# Reshaping a nanobody against the PINc nucleotide binding protein

The starting design was a 120-residue nanobody modelled against the nucleotide binding protein PINc from Methanolacinia petrolearia.

Target sequence: MKRKIVTDSTFFFTDLPLDGDLIVPSAVFEELKDLNSKMRFEKYRESGLIVTGPDRKSVEEVKKAATKSGDISVLSATDIDVAALAYETGAAVATDDFALSNTAQHMGIEVIPLQQRAAKKKKWRYRCTGCGRYYSEPGICEVCGLEIKRKVK

Starting nanobody: QVQLVETGGGLVQAGGSLRLSCAASGNIFSIPIMGWFRQAPGKQRELVAAINRGGDTDYADSVKGRFTISRDNTKGSVYLQMNSLKPEDTAVYYCAALVELRGDDSSMYWGRGTQVTVSS

A model of the two together, with the target as the first chain:
Amino acid sequence: MKRKIVTDSTFFFTDLPLDGDLIVPSAVFEELKDLNSKMRFEKYRESGLIVTGPDRKSVEEVKKAATKSGDISVLSATDIDVAALAYETGAAVATDDFALSNTAQHMGIEVIPLQQRAAKKKKWRYRCTGCGRYYSEPGICEVCGLEIKRKVK
Amino acid sequence: QVQLVETGGGLVQAGGSLRLSCAASGNIFSIPIMGWFRQAPGKQRELVAAINRGGDTDYADSVKGRFTISRDNTKGSVYLQMNSLKPEDTAVYYCAALVELRGDDSSMYWGRGTQVTVSS
């Protein structure tokens, strides 16, 4: 049986696959701004992508966890829905967002990074300060335009 | 409701060029976005390029600067000019149309695909 994976809008920025049954919150489509991501979203809908919303109780549990972790002020409503869906379905969360990852981990939810390692010799030592994407070098994020800084040793 | 037919595929040597065409028929006024996908054997179908009614374009990083998408809204046609072709561009290329449905829903329509083979 394939595992369930809840992901956010950034999954649709590339064609890199996730191995599992995919779930996204209803708001994800409206967050897709580029033509390629919109077309990828529809391709996945044909292939069984589930688009839904979480229960209120699950959202409240996420807010409690994010408050304890210190992330509540930086999580978007969509990020909260992603974590809430994963909580109530027993799914993993696929994300590169630092705050969402941290909140999910405090709730005992498995976190899967969206970017794959290029090779086992390369280390993902840098992360975008805006969207959380991992990179092998510092610089400016290709997607959100914010600074890529060294992520802890 | 929408049918898509690709033409222009074939065999070409590396460095060469091909132009793909896709003709849409049926309810062509409900197509806000058209594009091209490609699928190599054993790989997932991947997006190559997309274009909206207004002429805004988006490209996969692997084809930027080499491929150009264009669209004729009156005919419902979309085109892909492929220059500086590489063996890794070898794939079946599919025309795709994102069609607007009632109630803010949408659906994707696909052509049959056309084979592009780039030899070294």

Numbering runs sequentially along each chain and follows no antibody scheme. All structures and changes in binding described here were predicted, and none was measured.

The nanobody sat against a helical stretch of the target, using both its CDR loops and its framework. Binder I33, A50 and N52 gathered around target L35, while binder I33, F37, L47 and M108 touched target M39. Binder D58 hydrogen-bonded to the backbone of target N36, and the backbone of binder L47 did the same with target D15. Further along, binder S106 and W110 made hydrogen bonds to target E42 and E46, respectively.

Each candidate was built on the best design so far, the current lead, and compared with it. All replacements were in the binder.

## I33V, M34E, A96W and S106K

Together, I33V, M34E, A96W and S106K were predicted to weaken binding greatly. No reliable pose emerged, so the new contacts are unknown. The set shortened I33, which had rested on target L35, K38 and M39, and replaced the serine bonded to target E42. It also put charge and bulk at positions 34 and 96, which only grazed target M39 and may matter more to the nanobody's fold. No single replacement can be blamed.

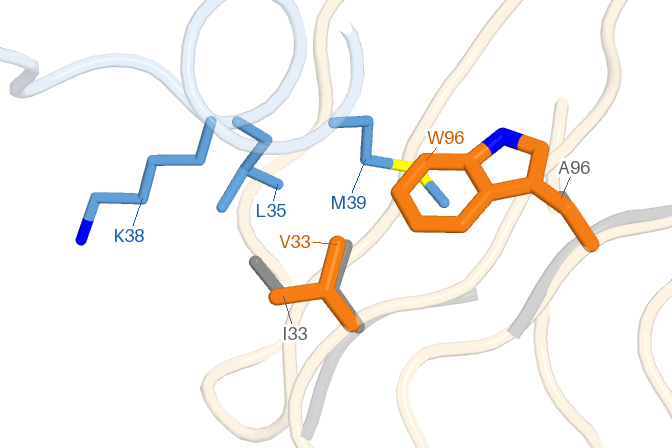
I33V and A96W laid onto the earlier pose beside target L35, K38 and M39, with old side chains in gray, new ones in orange and target residues in blue. Only one of the repeated predictions is pictured each time, with dashes for its possible hydrogen bonds; the description keeps to bonds found in a majority of the models.

## A97I, L98D, S106N and M108F

Four CDR3 replacements, A97I, L98D, S106N and M108F, made predicted binding much weaker. Again the complex could not be modelled with confidence. L98 had lain against target E42, so an aspartate there might repel the glutamate, but the other changes cloud that inference. The starting design remained the lead.

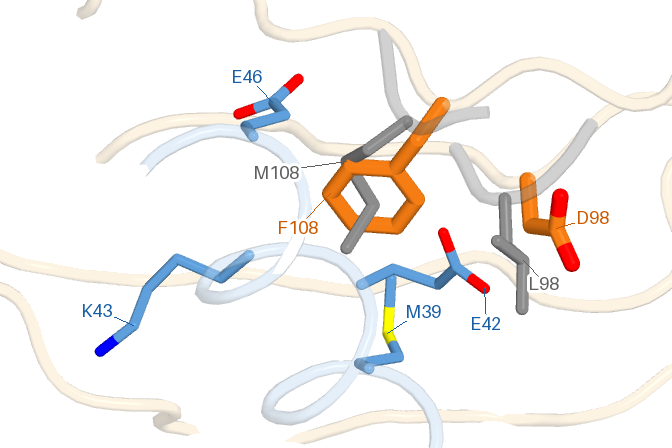
M108F and L98D laid onto the earlier pose near target M39, E42, K43 and E46.

## M108F

On its own, M108F was favorable for predicted binding. The methionine had touched target M39 and E42, and the phenylalanine kept both while reaching target K43 and E46. A broad, rigid ring probably covers the methionine and the hydrocarbon stems of these charged residues better.

Elsewhere, the backbone of binder Y59 gained a hydrogen bond to target N36. Binder I33 lost touch with target K38, and hydrogen bonds from binder R45 to target K43 and binder W110 to target E46 dropped out. This candidate became the current lead.

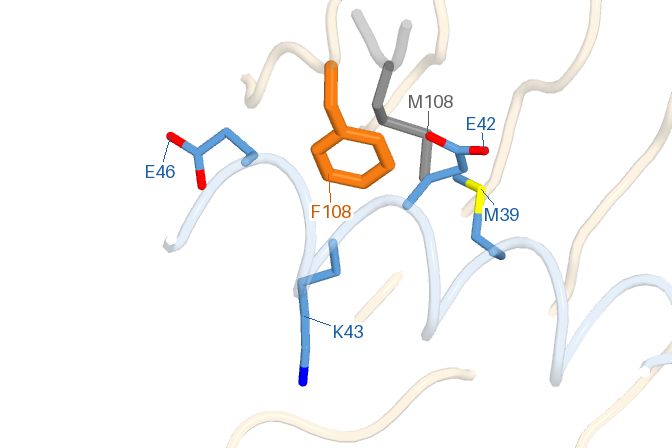
M108F with target M39, E42, K43 and E46.

## E100R

E100R, a charge reversal in CDR3, was predicted to weaken binding. Neither side chain touched the target consistently, and the contacts that binder I33, R45 and W110 had just lost came back. The contacts therefore do not explain the setback. E100 stayed.

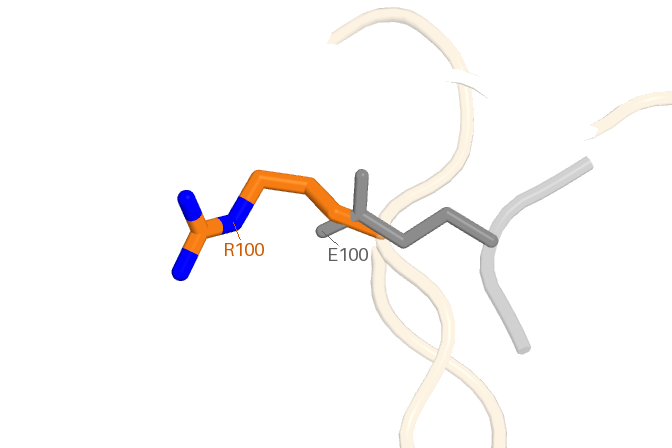
E100R, with no target residue close enough to be drawn.

## N52D, Y59I, D105E and S106R

In CDR2 and CDR3, the combination of N52D, Y59I, D105E and S106R strengthened predicted binding. S106 had no steady contact in the current lead, whereas arginine lay against target F29 and formed a salt bridge with target E42, despite the nearby positive charge of target R45. D52 stayed on target L35, I59 lost the backbone bond to target N36, and position 105 remained out of steady contact. Binder Q44 also gained a hydrogen bond to target Y44.

Arginine's long stem and charged tip seem well suited to an aromatic ring beside an acid, although this candidate alone could not assign credit. All four replacements were carried forward.

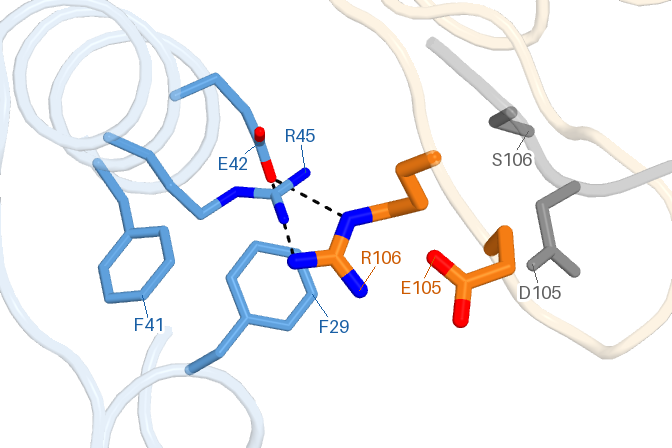
S106R and D105E near target F29, F41, E42 and R45, with the old binder laid onto the new pose.

## P32E and D56E

The pair P32E and D56E was favorable for binding in the prediction. Position 32 in CDR1 had no steady target contact before or after, and position 56 in CDR2 only brushed target L35 either way. With no visible change at the interface, the gain is unexplained. Both glutamates joined the lead.

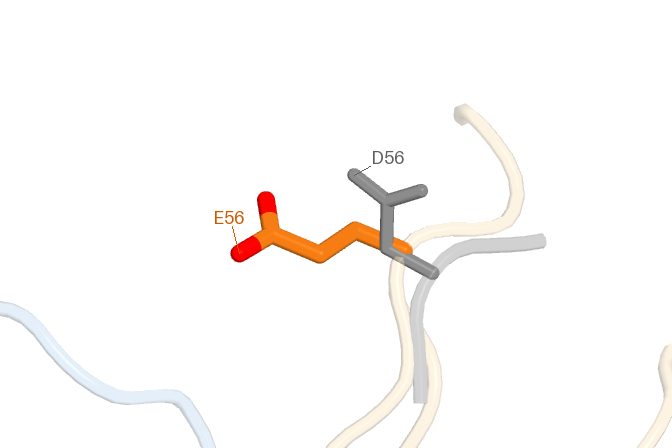
D56E, with no target residue near enough to show.

## I33V, T57N, A97I and F108S

I33V, T57N, A97I and F108S were computed to weaken binding sharply. Valine at 33 kept target L35 and M39 but no longer reached K38, and serine at 108 kept target E42 but lost M39. Positions 57 and 97 stayed marginal. Hydrogen bonds from binder D58 to target N36 and binder W110 to target E46 also vanished. Shrinking two hydrophobic side chains plausibly loosened the fit, though neither change was isolated, and the set was dropped.

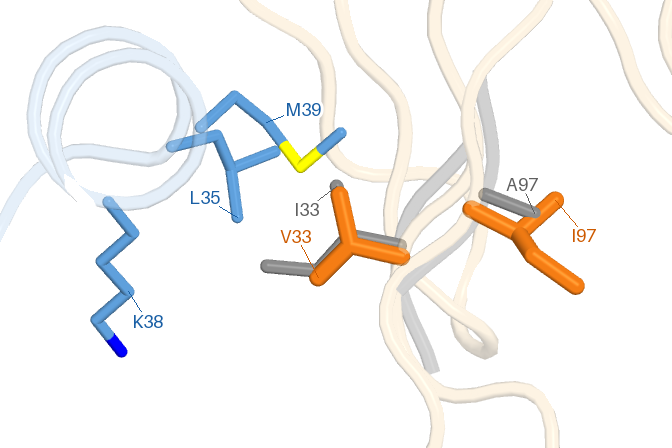
I33V and A97I beside target L35, K38 and M39.

## I33D and F108V

I33D in CDR1, paired with F108V in CDR3, left predicted binding far weaker. There was no trustworthy pose to inspect. Both original residues had covered target M39, and a charge beside that greasy side chain, combined with a smaller residue at 108, would be expected to suit it poorly. The lead was unchanged.

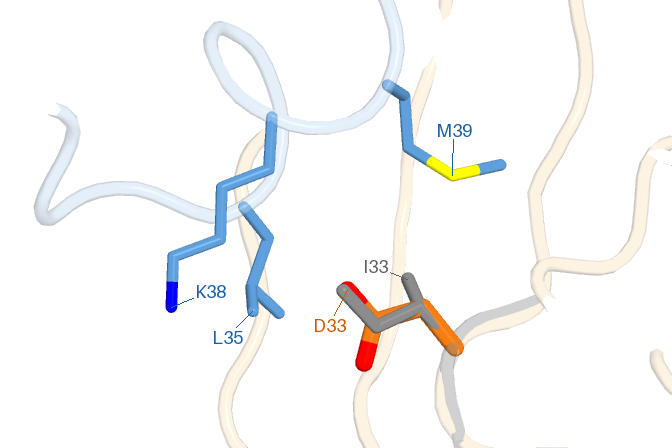
I33D laid onto the earlier pose near target L35, K38 and M39.

## R106M

R106M was strongly unfavorable for predicted binding. Methionine still touched target E42, but it could not form the salt bridge and no longer rested on target F29. Binder Q44 lost its bond to target Y44, and some added packing elsewhere did not compensate. A long, flexible side chain apparently was not enough here, so arginine was kept.

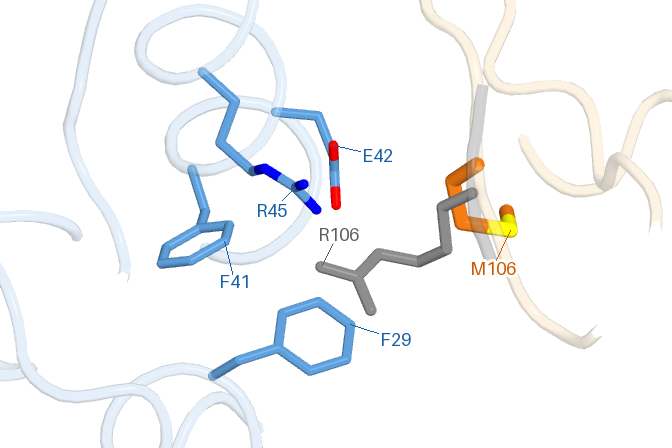
R106M with target F29, F41, E42 and R45.

## M34F

M34F was predicted to leave binding about the same. Both side chains at this CDR1 position barely met target M39, so the ring added no useful contact. The lead kept its methionine.

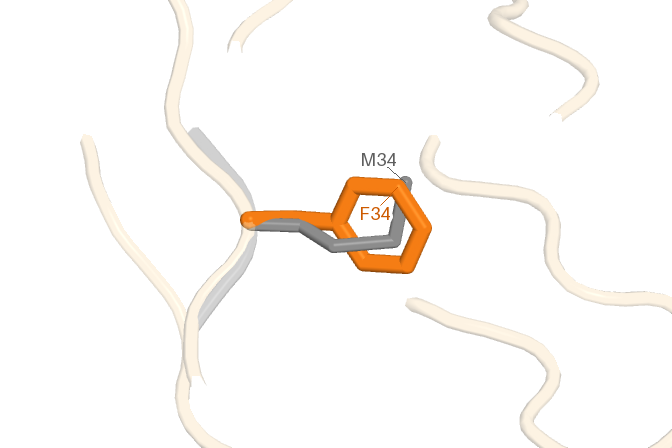
M34F, with no target residue within drawing range.

## D52N and D58L

Two CDR2 replacements, D52N and D58L, greatly weakened modelled binding. Restoring asparagine at 52 reduced the contact with target L35 to a graze. D58 had hydrogen-bonded to the backbone of target L35 and N36 and to the N36 side chain, while leucine merely lay against these residues. Binder E46 and L47 also lost their contacts with target D15. Neither replacement was kept.

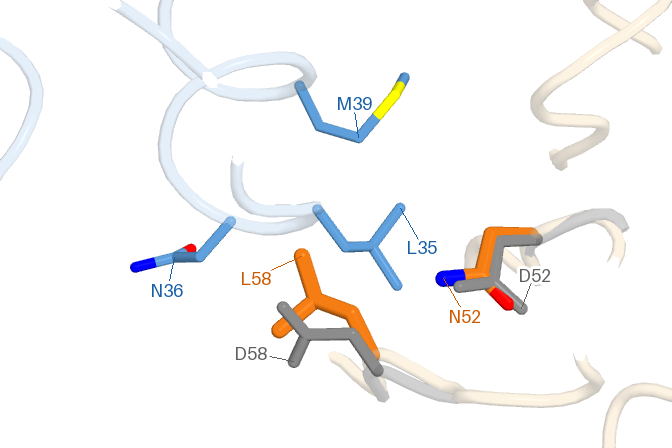
D58L and D52N near target L35, N36 and M39, with the old binder laid onto the new pose.

## D58L

D58L alone was highly unfavorable for predicted binding. The hydrogen bonds at position 58 disappeared again, the pose shifted, and the contacts with target D15 were lost. Binder R106 moved close to the like-charged target K38.

Leucine did remove a negative charge from beside target D34, but that relief seems to have been worth much less than the bonds. Aspartate, which probably helps hold the nanobody in register, stayed in the lead.

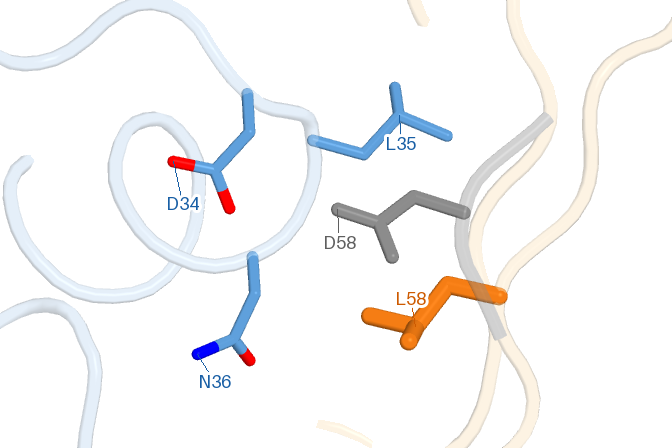
D58L with target D34, L35 and N36.

## E56V

E56V left computed binding essentially unchanged. Valine, like glutamate, only skimmed target L35, which suggests that this edge position needs no negative charge. The lead retained E56.

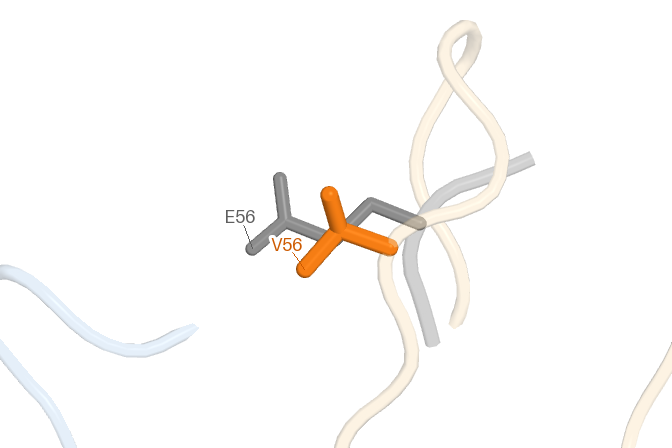
E56V, with no target residue close enough to appear.

## R106Y

In CDR3, R106Y weakened predicted binding by a wide margin. Tyrosine preserved the contact with target F29 but gave up the salt bridge to target E42, and binder Q44 again lost its bond to target Y44. Methionine and tyrosine each touched one of arginine's partners, yet neither supplied its charge, which points to the salt bridge as the likely requirement. R106 remained.

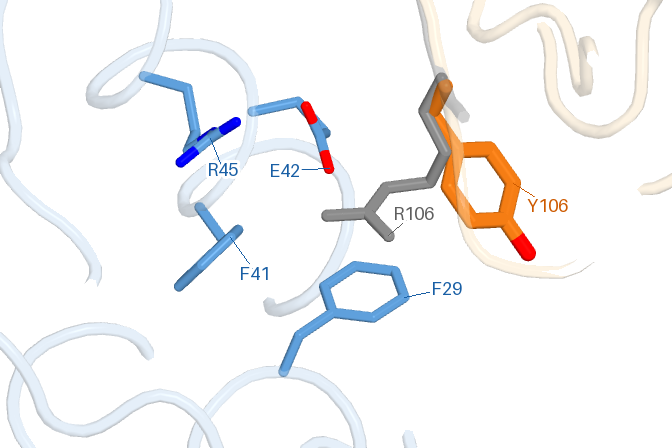
R106Y with target F29, F41, E42 and R45.

## G35F and R106Y

G35F combined with R106Y was very unfavorable for predicted binding. This time no dependable pose was found. Binder G35 had only grazed target M39, and a ring there may crowd the interface or the fold. Since R106Y was already costly alone, the effect of G35F is uncertain. Both were discarded.

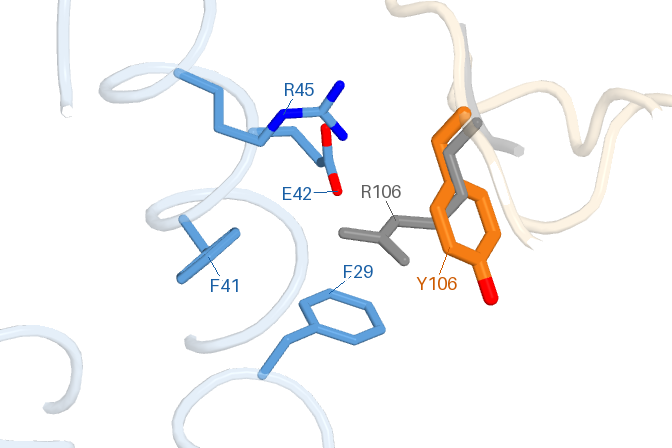
R106Y laid onto the earlier pose near target F29, F41, E42 and R45.

## The best design

The best design overall carried P32E, N52D, D56E, Y59I, D105E, S106R and M108F. It was predicted to bind far better than the start, with a confidently modelled interface.

Final nanobody: QVQLVETGGGLVQAGGSLRLSCAASGNIFSIEIMGWFRQAPGKQRELVAAIDRGGETDIADSVKGRFTISRDNTKGSVYLQMNSLKPEDTAVYYCAALVELRGDERSFYWGRGTQVTVSS

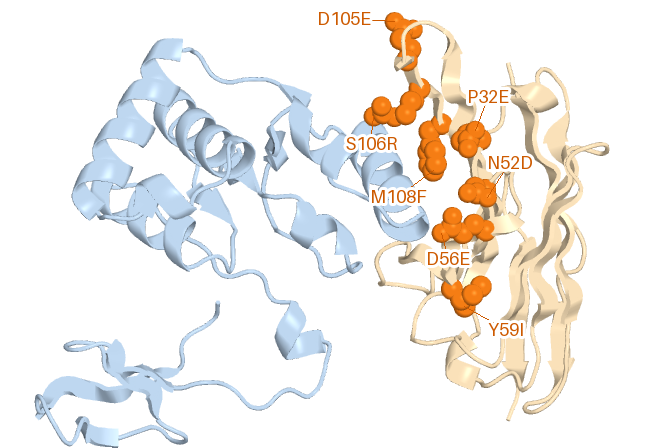
The final complex, with the target in pale blue, the binder in pale orange and side chains that differ from the start as orange spheres.

## What this target wants from a binder

The predictions favor hydrophobic cover over target L35 and M39, flanked by well-placed polar groups. Three binder positions have direct support from single replacements. Position 108 prefers phenylalanine to methionine against target M39 and E42. Position 106 favors arginine, which can both rest on target F29 and pair with E42. Position 58 favors aspartate, accepting hydrogen bonds at target L35 and N36 even with target D34 nearby.

Isoleucine at binder position 33 also looks worth keeping, though it was only changed alongside other residues. Framework residues F37, Q44, R45, E46, L47 and W110 complete the interface but were never varied. Binder positions 34 and 56 tolerated phenylalanine and valine, respectively, without benefit.

The predictions argue against uncharged residues at 106, trading the hydrogen bonds at 58 for hydrophobic contact, arginine at 100 and, more tentatively, shrinking the side chains that cover target M39.